A leucine on a helix of the target, a DUF452 family protein from Helicobacter, sat among the nonpolar side chains of the starting design, a 63-residue helical minibinder. All structures and binding outcomes here came from computation, and none was measured.

Target: MNIYHKINNNKNILLLFGGFASHFSHFQNFIPSNYDWILLSHYQHLDFSTLENLLLPLQNKNLHLLGFSMGVWVAHLFLNQTSIASKFKSKTAVNGTEYGIHETYGINPKLFALTQKKFNLESFKQNLFGNHYPPPKNFLFLEESLLKDELKFFLDHQHHMDNSSKWDRIIISSNDLVFPTQTQKNFWDCQGYKQQILEIDAPHFAFFDWKF

Starting binder: DDDDEALQKFQKLYRKVQDLQDRYSKLEKKAKKSKSGSKEAKKARKELEKLKEELDDLFDEFA

Co-folded model of the target and the binder:
Amino acid sequence: MNIYHKINNNKNILLLFGGFASHFSHFQNFIPSNYDWILLSHYQHLDFSTLENLLLPLQNKNLHLLGFSMGVWVAHLFLNQTSIASKFKSKTAVNGTEYGIHETYGINPKLFALTQKKFNLESFKQNLFGNHYPPPKNFLFLEESLLKDELKFFLDHQHHMDNSSKWDRIIISSNDLVFPTQTQKNFWDCQGYKQQILEIDAPHFAFFDWKF
Amino acid sequence: DDDDEALQKFQKLYRKVQDLQDRYSKLEKKAKKSKSGSKEAKKARKELEKLKEELDDLFDEFA
């Protein structure tokens, strides 16, 4: 996994688990002005030791966690194995579920496998922003071959835990062309988060329409 | 243009899969609320199997 960090001795730290194809150029303009931030992206393994080493000197800061898309699933795995899970002041899920890939409560496994096999970056960009925005020119993406490798990683490592990570906010885009809106609503309601759901008029990439 | 047609075909599949997932979720919830072994639980499980077959048929047709 790639770990991007911008640490300028701010009191507040946003730990952002990116979704598939995430890049620091997608998020840099949406980080609050009094926040330092860390981005996980391009997942190739689930070894969090490097992340934990980066977080150790930051434990006395105000740590906030945000999972985006498949990043919700990755964050859920991290929170279930880290000794610092209790240090996060808030946890926010945006357009994803704790299951990630799942027949009922995630992106359908056959649909995900088809997306990996027939991956097209321009089509993915269109679905990412839906009918709300043209794909921004300043959003950088890795090569298609590397992106297909990330999709294969998710397929090969998919698994589900029965517990919940105690989320504070659930943000769901009303017309999500990447992670089905109704699937997200059904999952979070089933897990007891109905009162924490905020549904917004936004595409899958919600950060133009919702501020942390 | 070929990219546009492929995208439209994929989005149609995506919407059908979302509908099937939503129906599946509702049937699972109904089955869990019903007494185990009841007429309602058995009907819900039969419908769940039909939805699984419908999903398999959808992907076979797409492939």

That leucine was Leu111. Like it, every residue numbered above 100 here belongs to the target, and the rest belong to the binder. Phe10, Leu13 and Tyr14 on the binder's first helix rested against it, as did Phe59 on the second. Farther along the first helix, Gln18, Gln21, Asp22 and Ser25 faced the largely polar stretch from Pro180 to Asn186.

## Round 1: positions 7 and 14

Under Leu7→Phe and Tyr14→Arg, the predicted interface became weaker, and the starting design remained the current lead. Phe7 touched Ser123 and Gln126, as leucine had. Tyr14 had lain against Leu111 and the loop around Val178, hydrogen-bonding to its backbone, whereas arginine only met Leu177. That loss was the likelier cause, though neither change was tested alone.

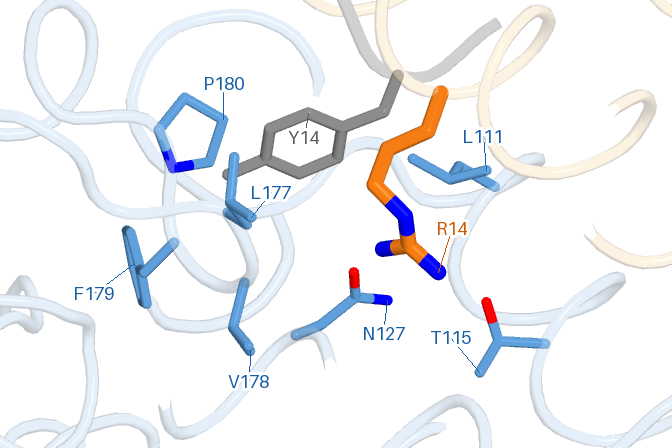
Tyr14→Arg near Leu111 and Leu177 to Pro180, with the old side chain gray, the new one orange and target residues blue. Throughout, dashed lines are the polar contacts of just the one model drawn; some don't hold up in repeat predictions, and the text doesn't count them.

## Round 2: positions 22, 26 and 55

For Asp22→Asn, Lys26→Arg and Leu55→Met, the prediction was enhanced binding, and all were kept. Asn22 exchanged a hydrogen bond to Asn186 for one to the Gln182 backbone, and Arg26 leaned on Gln182 where lysine had found no lasting partner. Met55 made no stable contact. Asparagine can donate hydrogen bonds that aspartate cannot, which may have helped, but the whole binder also shifted, bringing Phe10 against Leu114 and Lys118.

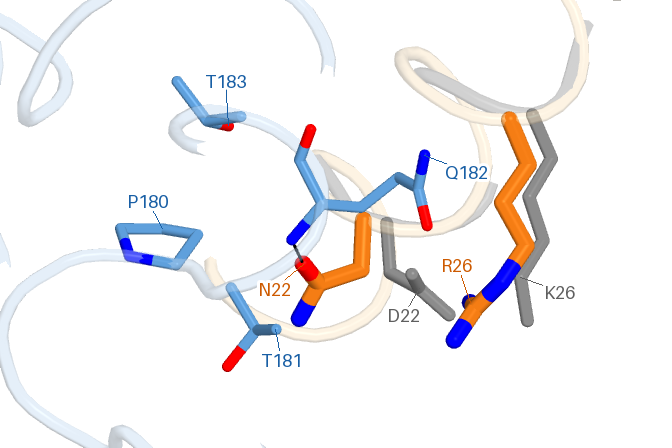
Asp22→Asn and Lys26→Arg beside Pro180 to Thr183, with the old binder laid onto the new pose.

## Round 3: positions 18 and 32

Gln18→Asn and Lys32→Met pushed predicted binding upward, giving a new lead. The shorter Asn18 kept a hydrogen bond to the Leu177 backbone but gave up Leu111, Val178 and Pro180. Met32 only grazed Cys190, much as lysine had. These contacts did not explain the gain.

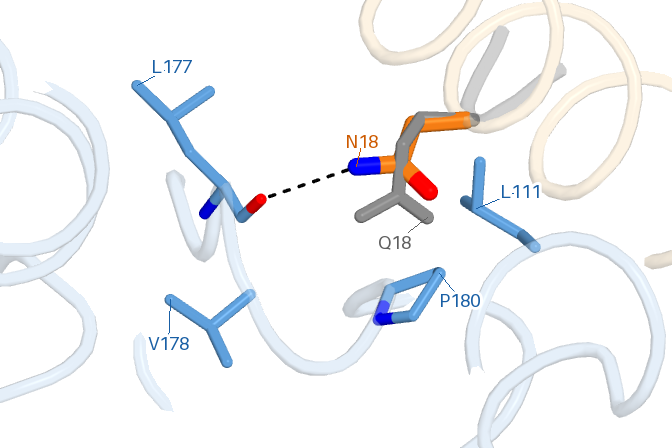
Gln18→Asn with Leu111, Leu177, Val178 and Pro180.

## Round 4: positions 14 and 24

The model estimated that Tyr14→Arg with Tyr24→Trp greatly diminished binding, so neither was kept. Arg14 stayed on Leu111 but hydrogen-bonded to Thr115 instead of the Leu177 backbone. Trp24 reached Thr104, while Asn22 and Ser25 lost bonds to Thr181 and Asn186, respectively. Either the released loop or the bulkier ring could have been responsible.

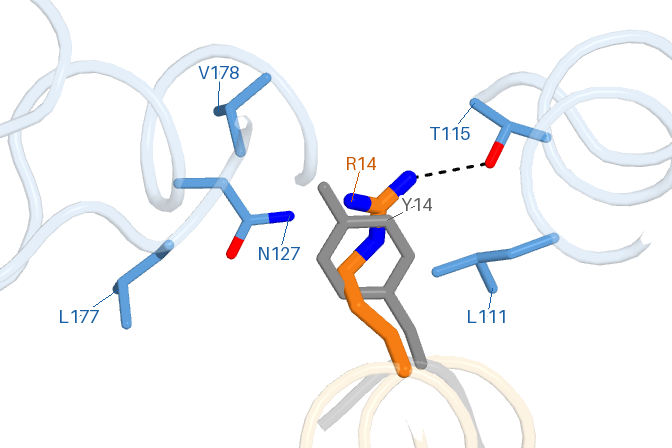
Tyr14→Arg with Leu111, Thr115 and Leu177.

## Round 5: positions 14 and 25

Tyr14→Ser and Ser25→Gln, set against the current lead, left the lead with a large predicted advantage. The variant could not be placed reliably on the target, so its contacts were unknown. Serine removed the ring that had covered Leu111, and glutamine may have crowded the spot beside Gln182 and Thr183.

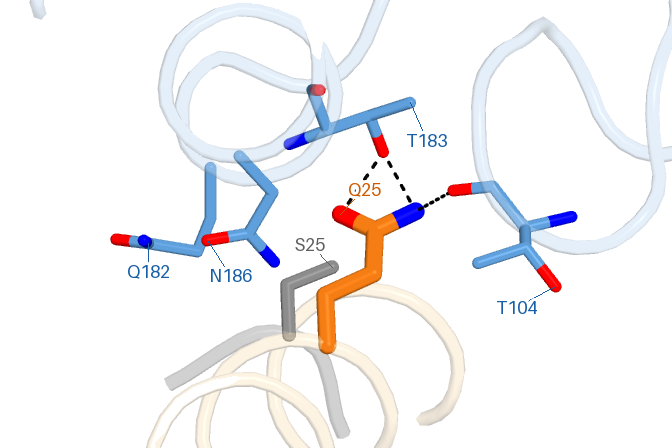
Ser25→Gln with Thr104, Gln182, Thr183 and Asn186.

## Round 6: positions 6, 7, 25 and 28

The variant with Ala6→Glu, Leu7→Gln, Ser25→Ala and Glu28→Leu was expected to bind more strongly and became the current lead. Glu6 formed a new salt bridge with Lys118, and Gln7 hydrogen-bonded to that lysine's backbone while still touching Asn120. Ala25 lost serine's bond to Thr183 but kept Gln182 and Asn186, and position 28 remained marginal. The polar pairing around Lys118 plausibly helped, although no change was isolated.

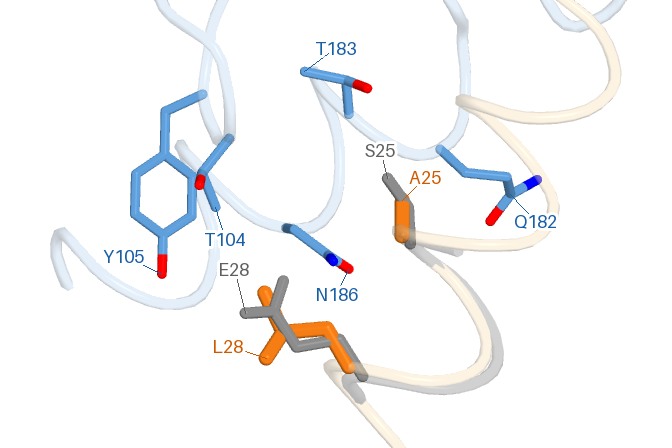
Ser25→Ala and Glu28→Leu near Thr104, Tyr105, Gln182 and Asn186.

## Round 7: positions 6, 17, 25 and 56

Under Glu6→Trp, Val17→Ser, Ala25→Leu and Asp56→Gln, the modelled interface became much weaker, and the lead stood. The salt bridge to Lys118 gave way to packing, and the one to Lys110 to a hydrogen bond. Ser17 scarcely reached Leu111, which valine had covered. Leu25 left Gln182 for Thr104 and Tyr105, and the binder moved. Lost charge pairing, lost packing and added bulk could each have contributed.

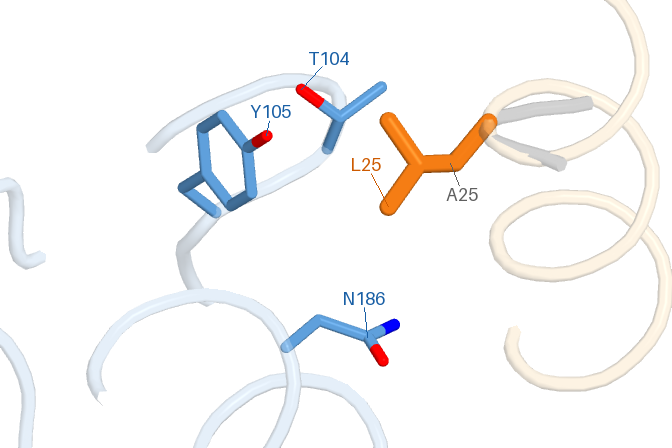
Ala25→Leu near Thr104, Tyr105 and Asn186, with the old binder laid onto the new pose.

## Round 8: positions 15 and 25

For Arg15→Gly and Ala25→Leu, the prediction was sharply reduced binding, and both were dropped. Glycine erased arginine's hydrogen bond to Asn127, and its flexibility may have loosened the middle of the helix. Leu25 again met Tyr105 instead of Gln182 and lacked alanine's backbone hydrogen bond to Asn186, suggesting a poor fit.

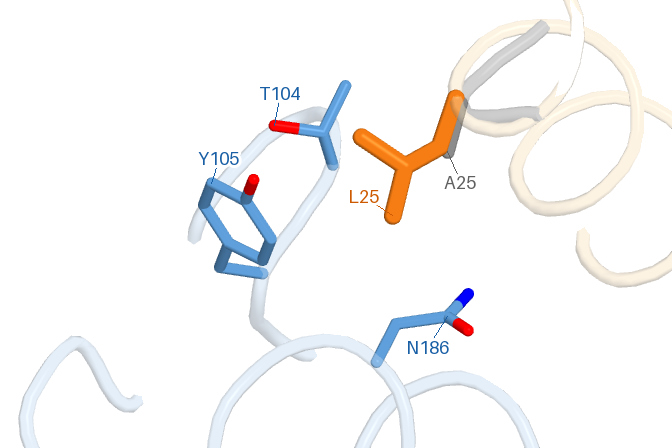
Ala25→Leu beside Thor104, Tyr105 and Asn186, with the old binder superimposed on the new pose.

## Round 9: positions 18, 25 and 62

Asn18→Ile, Ala25→Ile and Phe62→Leu moved predicted binding essentially nowhere, leaving the lead in place. Ile18 traded a hydrogen bond for nonpolar contact with Leu111, Leu177 and Pro180. Ile25 kept Gln182 and added Thr104 and Thr183, so a larger residue could apparently fit there. Leu62 still touched Leu114, but Glu6 lost its salt bridge. Gains and losses may have cancelled.

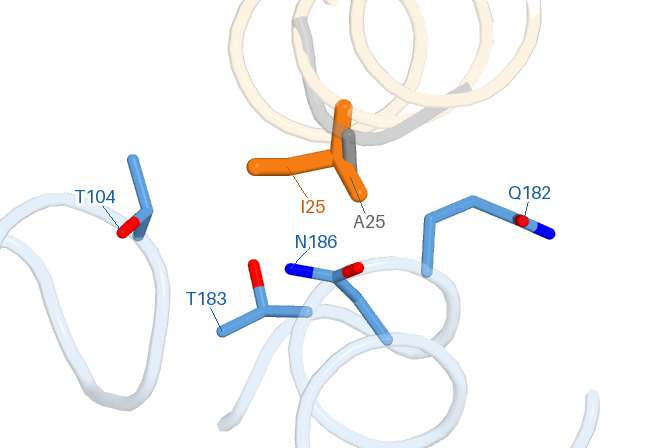
Ala25→Ile among Thr104, Gln182, Thr183 and Asn186.

## Round 10: positions 6, 24 and 59

The model estimated that Glu6→Val, Tyr24→Phe and Phe59→Lys diminished binding severely, and none was retained. Valine could not pair with Lys118, while position 24 had no stable contact before or after. Lys59 hydrogen-bonded to Asn108 but let go of Leu111. Replacing an aromatic ring with a positive charge beside Lys110 and Leu114 probably suited this patch poorly.

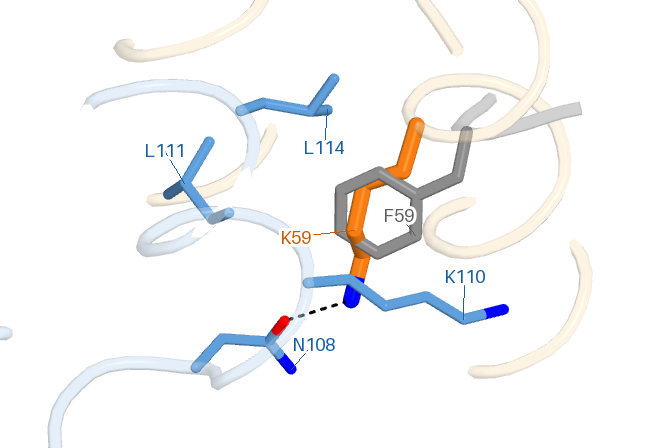
Phe59→Lys with Asn108, Lys110, Leu111 and Leu114.

## Round 11: positions 4 and 14

Asp4→Glu and Tyr14→Arg against the current lead gave a predicted tie, so the lead stayed. Position 4 remained off the interface. This time Arg14 preserved both the Leu111 contact and the bond to the Leu177 backbone, and it also bonded to Thr115. Arginine could apparently substitute when it did both of tyrosine's jobs, which it had not done in rounds 1 and 4.

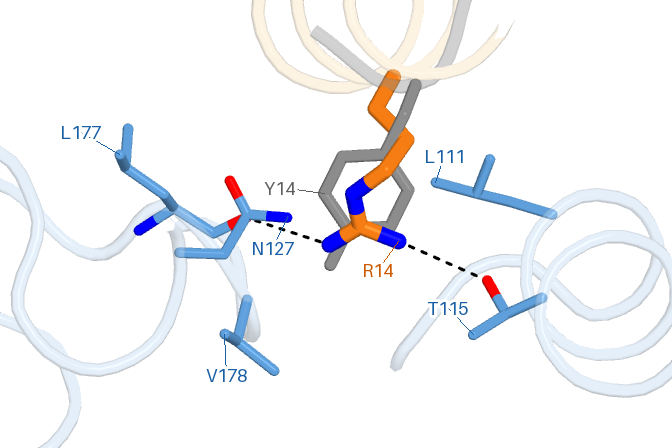
Tyr14→Arg beside Leu111, Thr115, Asn127 and Leu177.

## Round 12: positions 10 and 14

The Phe10→Tyr and Tyr14→Leu variant was expected to bind less strongly and was set aside. Tyr10 hydrogen-bonded to Thr115 but left Leu111, Leu114 and Lys118, as though its hydroxyl had drawn the ring off that patch. Leu14 still touched Leu111 but had no polar group to offer the Leu177 backbone.

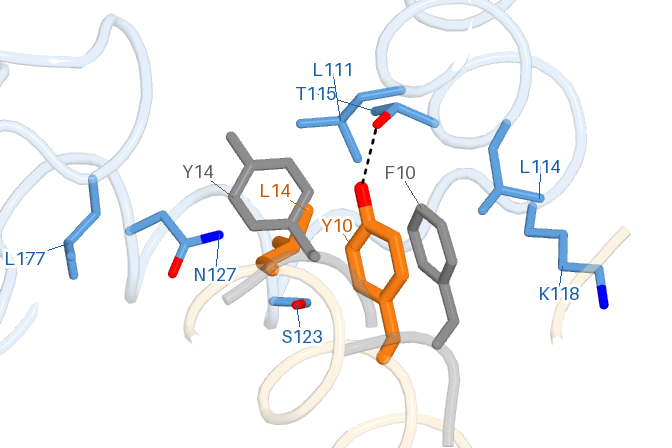
Phe10→Tyr and Tyr14→Leu with Leu111, Leu114, Thr115, Lys118 and Leu177.

## Round 13: positions 6, 22 and 26

Under Glu6→Arg, Asn22→Met and Arg26→Asn, the computed interface became far weaker, and the lead was unchanged. Arg6 lost the salt bridge to Lys118, whose charge it now shared. Met22 touched Gln182 but could not reproduce the amide's bonds to the Thr181 and Gln182 backbone. Asn26 exchanged Gln182 for a hydrogen bond to Asn186, seemingly too little to compensate.

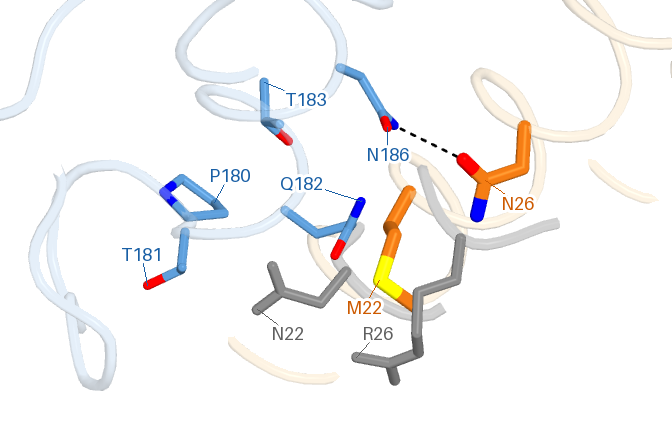
Asn22→Met and Arg26→Asn near Pro180 to Thr183 and Asn186.

## Round 14: positions 6, 28, 52 and 59

Glu6→Phe, Leu28→Met, Lys52→Thr and Phe59→Thr pushed predicted binding steeply downward and were discarded. Positions 6 and 52 lost their salt bridges to Lys118 and Glu103, and Met28 found no stable partner. The small Thr59 touched only Lys117, abandoning Asn108, Lys110, Leu111 and Leu114. As in round 10, Glu6 and Phe59 went together, so their shares could not be separated.

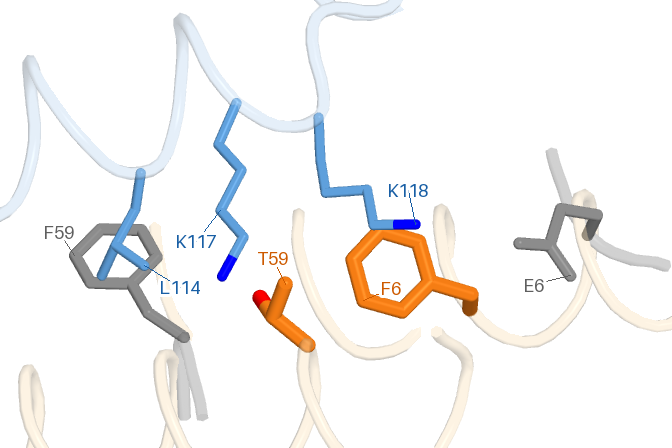
Phe59→Thr and Glu6→Phe near Leu114, Lys117 and Lys118, with the old binder laid onto the new pose.

## Round 15: positions 25, 32 and 54

The model estimated that Ala25→Gly, Met32→Leu and Glu54→Gln left binding about the same, and they were not adopted. Gly25 lost Gln182 but kept the bond from its backbone to Asn186, which needed no side chain. Leu32 left Cys190 and brushed Tyr105, while position 54 stayed out of contact. Lys29 also lost its salt bridge to Asp189, suggesting some tolerance at this end of the interface.

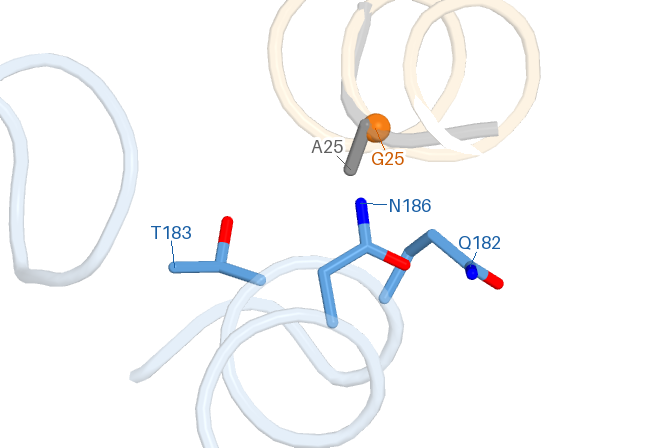
Ala25→Gly with Gln182, Thr183 and Asn186.

## The final design and what the target favored

The best design was the one from round 6, which also carried the changes of rounds 2 and 3. It was predicted to bind far better than the start, with a confidently modelled interface.

Final binder: DDDDEEQQKFQKLYRKVNDLQNRYARLLKKAMKSKSGSKEAKKARKELEKLKEEMDDLFDEFA

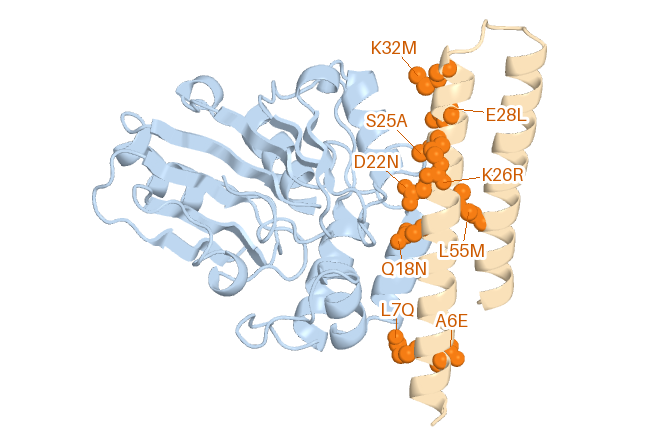
The whole final complex, with the target pale blue, the binder pale orange and side chains that differ from the start as orange spheres.

The predictions favored a nonpolar core over the target's Leu111 and Leu114, built from binder Phe10, Val17, Phe59 and a hydrophobic residue at 62. Position 14 did best with a side chain that both covered Leu111 and bonded to the Leu177 backbone, as tyrosine did and arginine managed in one setting. Around that core they favored complementary charges, with acids at 6 and 56 facing Lys118 and Lys110 and lysine at 52 facing Glu103. Amides at 7, 18 and 22 suited the target's exposed backbone, and arginines at 15 and 26 reached Asn127 and Gln182. Isoleucine was tolerated at 18, and alanine, glycine or isoleucine at 25.

Because changes always came in groups, the cautions were inferences too. The predictions disfavored designs with tyrosine at 10, serine or leucine at 14, glycine at 15, polar residues at 17 or 59, methionine at 22, or leucine or glutamine at 25, along with those that removed the acids facing the target's lysines.